# Editing a minibinder against PurS

Target, the bacterial phosphoribosylformylglycinamidine synthase subunit PurS: MFTAKVYIQLKSGILDPQGKAVEHALASLGFGQISTARVGKLIELTVDAADQAEAETIVRGACEKLLANPVIEEYRYDIQRAEQEAEA

Starting binder, 94 residues: SEEEEEEEEEEEAVEKVKLFWFKQDLLYLQNLLEYLENERLGSEKEKEDVEEVVKAFLEYMEMTARKFPSPEFRRIFREAEEVMEKIMEILRRQ

Predicted complex (target, then binder):
């Protein structure tokens, strides 16, 4: 079993209106040192695969078919073997 | 057969999630419109980039709306078209 953390954000250069609203609110709260904000999604998956290469193929397929909008979003992932399978 | 029933249920589940994302796609455009109603873009390059993204985004939404038979996909797409028209009008005025 593998655990995948999938990070989905708007592509670089695409305007993020929600991020702009967050920037303005942070400045109003006194955090003017924060110059940019972008809002995205974190999706955690448990993947049944024989090895990490297979798990990556499954995760990329899910991203391409369902999880990310290919026009405006990009994704990355971290895939690790699930610790719950390990003996203490 | 149980396999055919499971496949039909899985297709309905995919459609429900796609509809949820489709509503989020519309929300992105609505938020972009609201931002542009209150802010000017800094350059002609930025205006052109936004126009290109919005057009590509709407084409992708049209493709999705053609895939799924639920009339709600088409209704949301029509809303997105209206929002896009307003975005383009604002960009012409800036």
């Amino acid at each position: 079993m593998f655990t995948a953390k999938v990070y989905i954000q708007l592509k670089s250069g695409i305007l993020d209106p929600q991020g702009k609203a967050v920037e303005h609110a942070l400045a109003s709260l006194g955090f003017g040192q924060i110059s940019t904000a972008r809002v995205g999604k974190l999706i955690e998956l448990t993947v049944d695969a024989a090895d990490q290469a297979e798990a990556e193929t499954i995760v990329r397929g899910a991203c391409e078919k369902l999880l990310a909008n290919p026009v405006i979003e990009e994704y990355r992932y971290d895939i690790q073997r699930a610790e719950q399978e390990a003996e203490a | 057969s149980e396999e055919e029933e499971e496949e039909e249920e899985e297709e309905e589940a995919v459609e429900k999630v796609k509809l949820f994302w489709f509503k989020q796609d519309l929300l992105y455009l609505q938020n972009l419109l609201e931002y542009l109603e209150n802010e000017r873009l800094g350059s002609e390059k930025e205006k052109e980039d936004v126009e290109e993204v919005v057009k590509a985004f709407l084409e992708y939404m049209e493709m999705t709306a053609r895939k799924f038979p639920s009339p709600e996909f088409r209704r949301i797409f029509r809303e997105a078209e209206e929002v896009m028209e307003k975005i383009m009008e604002i960009l012409r005025r800036q």

The site on PurS centered on two loops, one holding I14 and L15, the other running from L66 to I72. Nearby lay helical P17, K20 and K65, and strand residues L10, K41 and E73. The binder faced this surface with its first two helices.

All structures and binding outcomes here were computed, not measured. Each candidate was compared with the reference, meaning the best design so far. Edited positions always belong to the binder.

## 1. F57→Y

F57, on helix 2, rested against target I72. Changing it to tyrosine left predicted binding about the same. Y57 kept that contact, and binder W21 also reached target I43, but the added hydroxyl found no steady partner.

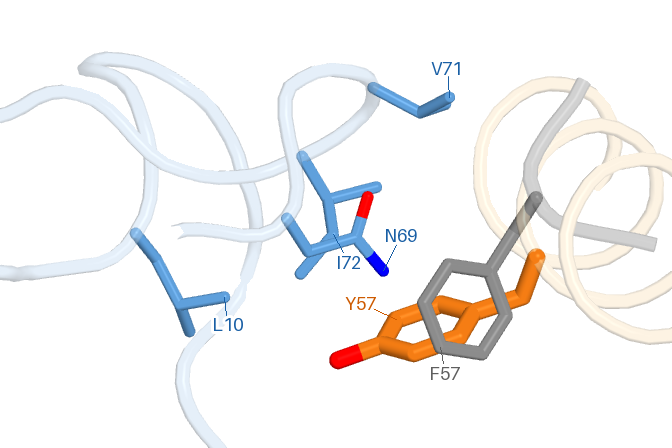
F57→Y beside target L10, N69, V71 and I72, with the old side chain gray, the new one orange and target residues blue. Only one of the repeated predictions is pictured each time, with dashes for its possible hydrogen bonds; the description keeps to bonds found in a majority of the models.

## 2. P69→G and K86→R

Neither loop residue P69 nor helix 3's K86 touched the target consistently. The predicted effect was neutral. Both replacements also stayed off the interface, which probably explains the tolerance.

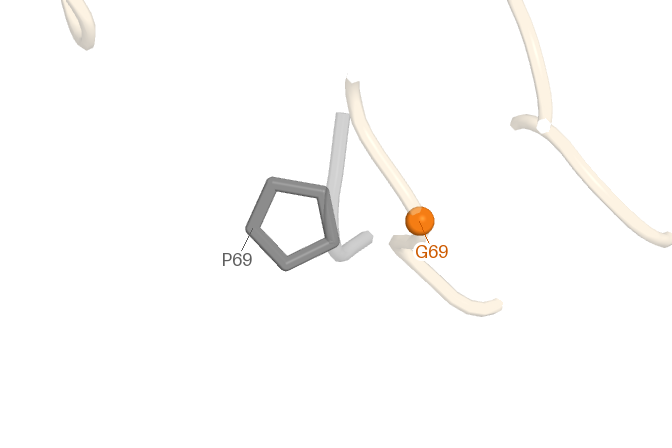
P69→G, with no target residue close enough to draw.

## 3. E52→R

This edit reversed a charge on helix 2, where E52 had no lasting target contact. Predicted binding was essentially unchanged, and R52 found no partner either.

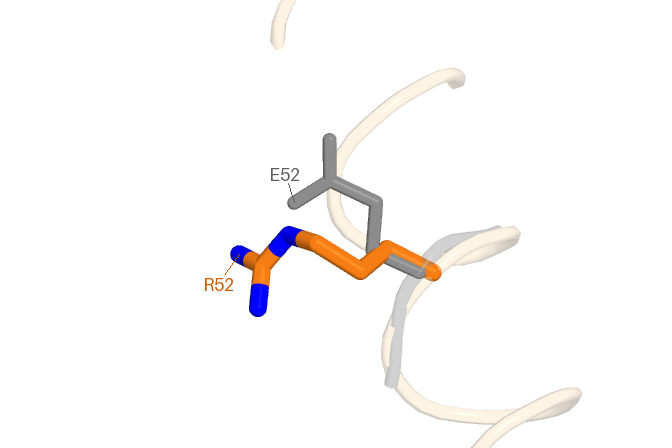
E52→R, with no target residue in range.

## 4. K18→E and E39→M

K18, on helix 1, lay against target L66, while loop residue E39 grazed target H24. The candidate was predicted to bind about as well as the reference. M39 lost its faint contact, but E18 still met L66, suggesting that this packing relied on the side chain's carbons more than its charge.

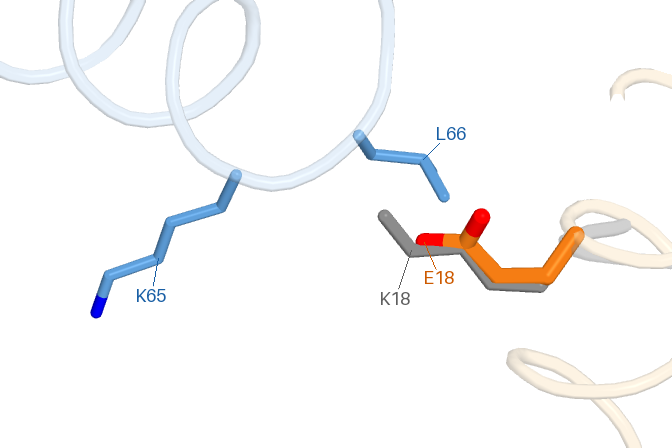
K18→E near target K65 and L66.

## 5. W21→K

W21, on helix 1, leaned on target K41 and hydrogen-bonded to the backbone of target L66. Lysine here was computed to be favorable, and the candidate became the reference.

K21 formed a salt bridge with target E73 and packed against target A68, while binder D25 settled against target N69. The new charge pair probably outweighed both the lost tryptophan contacts and the nearby positive charge of K41.

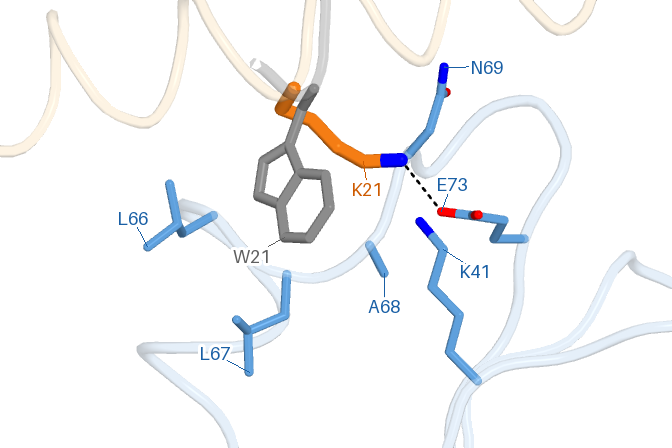
W21→K among target K41, L66, L67, A68, N69 and E73.

## 6. L41→D and Y60→L

The binder's loop residue L41 brushed target L15, and Y60, on helix 2, covered target N69, P70 and V71. Predicted binding was far weaker, so both edits were dropped.

D41 had no steady contact, and L60 hardly reached N69. Binder K21 traded its packing on target A68 for a hydrogen bond to the target's L67 backbone, and binder D25 no longer packed against N69. Losing the broad aromatic ring was the likeliest cause, though neither edit was tested alone.

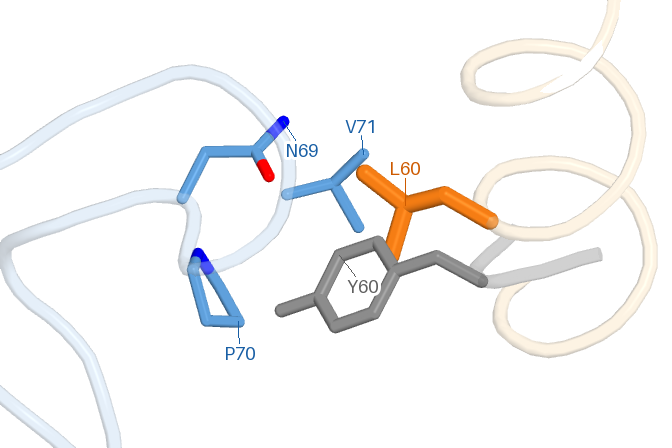
Y60→L beside target N69, P70 and V71.

## 7. Q24→H and L41→R

In the reference, Q24 on helix 1 hydrogen-bonded to target K41, and binder L41 lightly touched target L15. The predicted effect was negative, and the reference stood.

Neither new residue engaged the target. Binder K21 gained packing on target L66 but lost its salt bridge to E73, and binder D25 lost its packing on target N69. The disrupted polar network may explain the decline, although the two edits could not be separated.

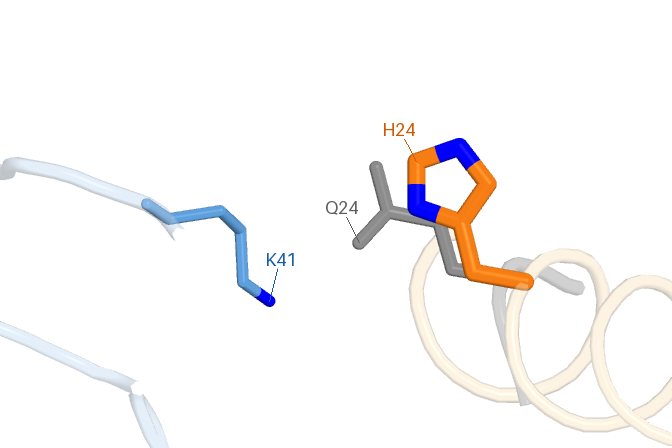
Q24→H near target K41.

## 8. Y35→M and F57→M

Y35, on helix 1, lay across target L15 and K20, while F57 contacted target V71 and I72. Two methionines made no appreciable difference to predicted binding.

M57 kept both partners, M35 shifted to target P17, and binder V50 reached target L15. Flexible hydrophobic side chains could apparently stand in for these rings.

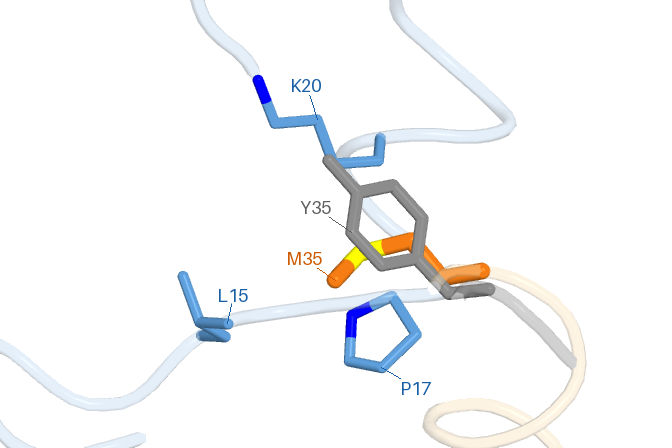
Y35→M with target L15, P17 and K20.

## 9. K16→E

K16 sat on helix 1 without a regular target partner. With glutamate there, the binder was predicted to bind worse, and lysine was kept. E16 made no steady contact either, so the contacts did not explain the result.

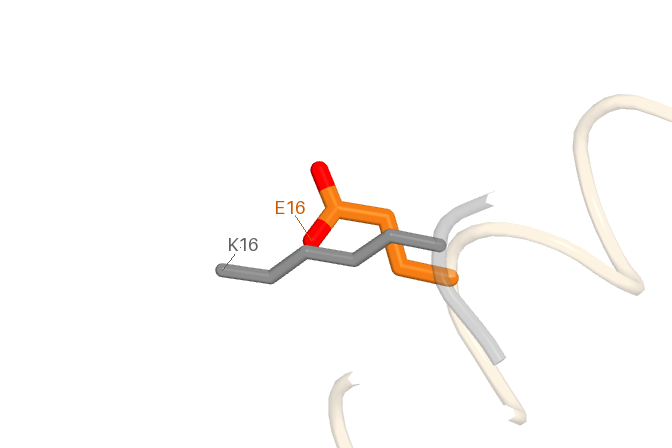
K16→E, with no target residue near enough to show.

## 10. A56→E and F57→L

On helix 2, A56 skimmed target V71, and F57 packed against target V71 and I72. The predicted effect was positive, and both edits entered the reference.

E56 still only skimmed V71, while L57 retained I72. Binder K21 gained a hydrogen bond to the target's L67 backbone, but packing was lost between binder K21, D25 and Y28 and target A68, N69 and I72, respectively. The smaller leucine may have let the helices settle differently, but the contacts offered no clear explanation.

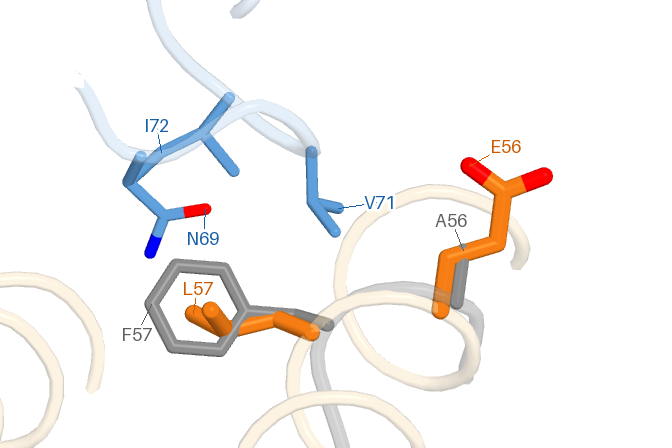
F57→L and A56→E beside target N69, V71 and I72.

## 11. Q24→E and N31→L

By now Q24 had no steady target contact, while N31, farther along helix 1, rested on target P17. Predicted binding was stronger, making this candidate the new reference.

E24 formed a salt bridge with target K41, despite lying near the like-charged target E73. L31 stayed on P17, and binder K21 regained target A68. Either edit could have helped: glutamate complemented the lysine, and leucine offered a nonpolar surface to the proline ring.

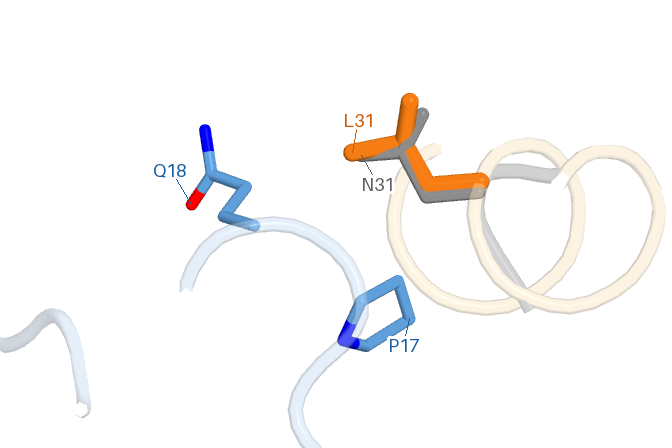
N31→L next to target P17 and Q18.

## 12. E10→R and V53→T

E10, early in helix 1, lay off the interface, whereas V53 on helix 2 touched target I14. The pair was computed to be neutral. R10 remained unengaged, and T53 preserved the I14 contact, probably because threonine closely matches valine's shape.

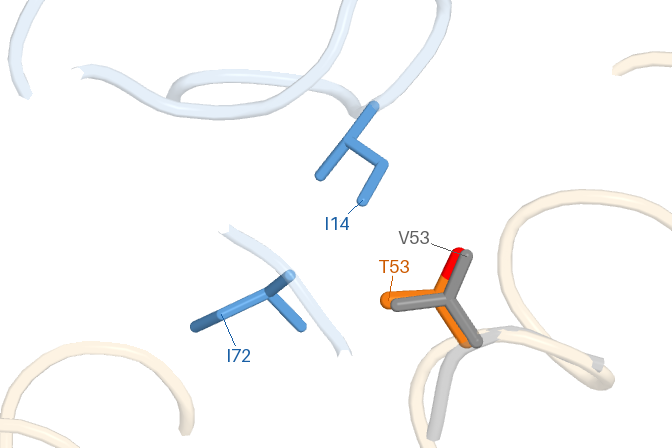
V53→T near target I14 and I72.

## 13. L31→V and L32→F

L31 packed against target P17, and its neighbor L32 only grazed target L15 and P17. These edits were computed to be strongly unfavorable and were discarded.

V31 still met P17, and F32 now packed against both L15 and P17, so lost contacts could not account for the drop. The bulky ring may have crowded the interface, or the branched valine may have suited the helix poorly.

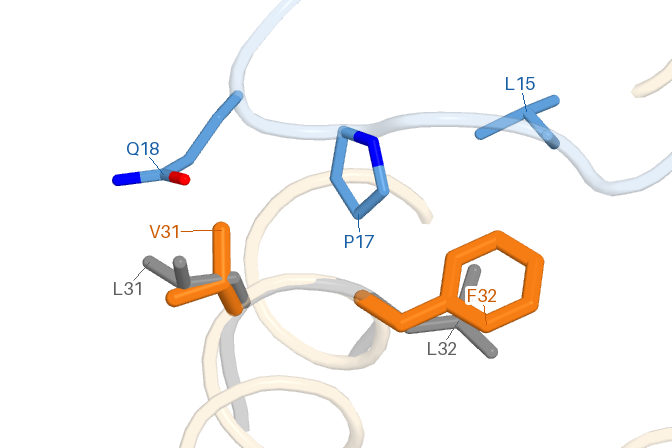
L31→V and L32→F beside target L15, P17 and Q18.

## 14. F22→M and M63→K

F22 on helix 1 and M63 on helix 2 both lacked persistent target contacts. Predicted binding held level. M22 and K63 likewise stayed clear of PurS, which probably limited their influence.

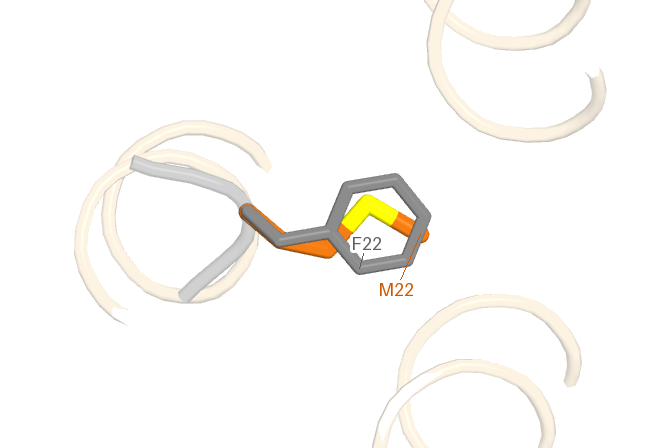
F22→M, with no target residue within drawing distance.

## 15. E56→K and E89→A

E56 made glancing contact with target V71, and E89 on helix 3 had no steady partner. The predicted effect was negligible. K56 touched V71 just as lightly, and A89 stayed off the interface. A negative charge at position 56 therefore seemed unnecessary, hinting that L57 mattered more in candidate 10.

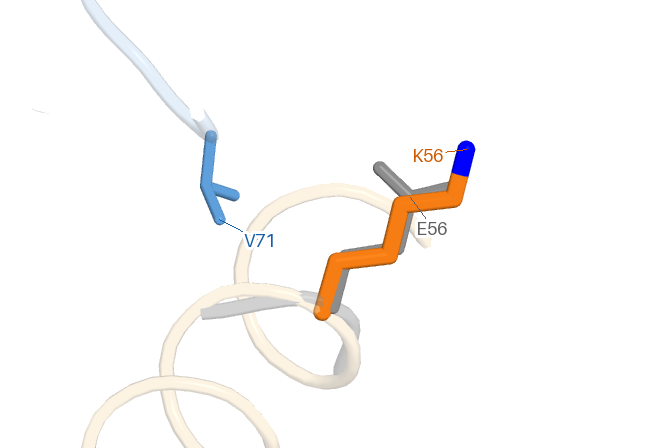
E56→K near target V71.

## 16. K21→I and Y35→Q

K21 paired with target E73, hydrogen-bonded to the target's L67 backbone and packed against L66 and A68, close to K41. Y35 lay on target L15 and K20. The candidate was predicted to bind much worse and was not kept.

I21 retained only L66. Q35 held K20 and exchanged L15 for P17, while binder L32 and V50 packed against L15. Isoleucine could supply neither the salt bridge nor the hydrogen bond, the likeliest reason for the drop, though Q35 may have contributed.

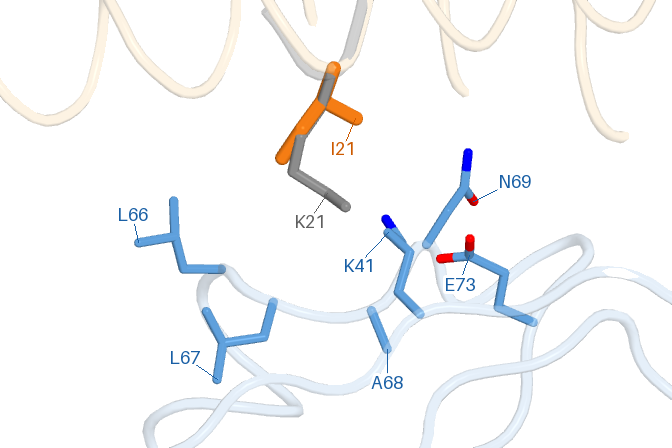
K21→I among target K41, L66, L67, A68, N69 and E73.

## The resulting design

Candidate 11 was the best overall, carrying W21→K, Q24→E, N31→L, A56→E and F57→L. It was predicted to bind far better than the starting binder, with a confidently modelled interface.

Final binder: SEEEEEEEEEEEAVEKVKLFKFKEDLLYLQLLLEYLENERLGSEKEKEDVEEVVKELLEYMEMTARKFPSPEFRRIFREAEEVMEKIMEILRRQ

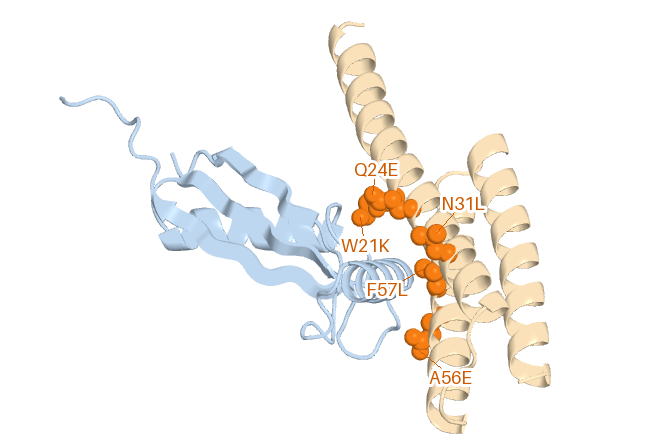
The final complex, with the target pale blue, the binder pale orange and side chains differing from the start as orange spheres.

## What PurS wants from a binder

The predictions favored complementary charges across target E73 and K41: lysine at binder position 21, the only gain from a lone edit, and glutamate at 24. Binder D25 added a hydrogen bond to target N69, and binder K18 one to the target's K65 backbone.

Around these, the predictions favored largely nonpolar packing. Binder V17 and K18 met target L66, L31 met P17, Y35 met L15 and K20, V53 met I14, and L57 met I72. Two binder tyrosines covered broad patches. Y60 spanned target N69 to V71, while Y28, never edited, lay on L10, I14 and P17 and hydrogen-bonded to the L15 backbone.

The predictions argued against glutamate at binder position 16 and against four pairs: D41 with L60, H24 with R41, V31 with F32, and I21 with Q35. Most edits away from the interface changed little, and extra packing alone did not ensure stronger predicted binding.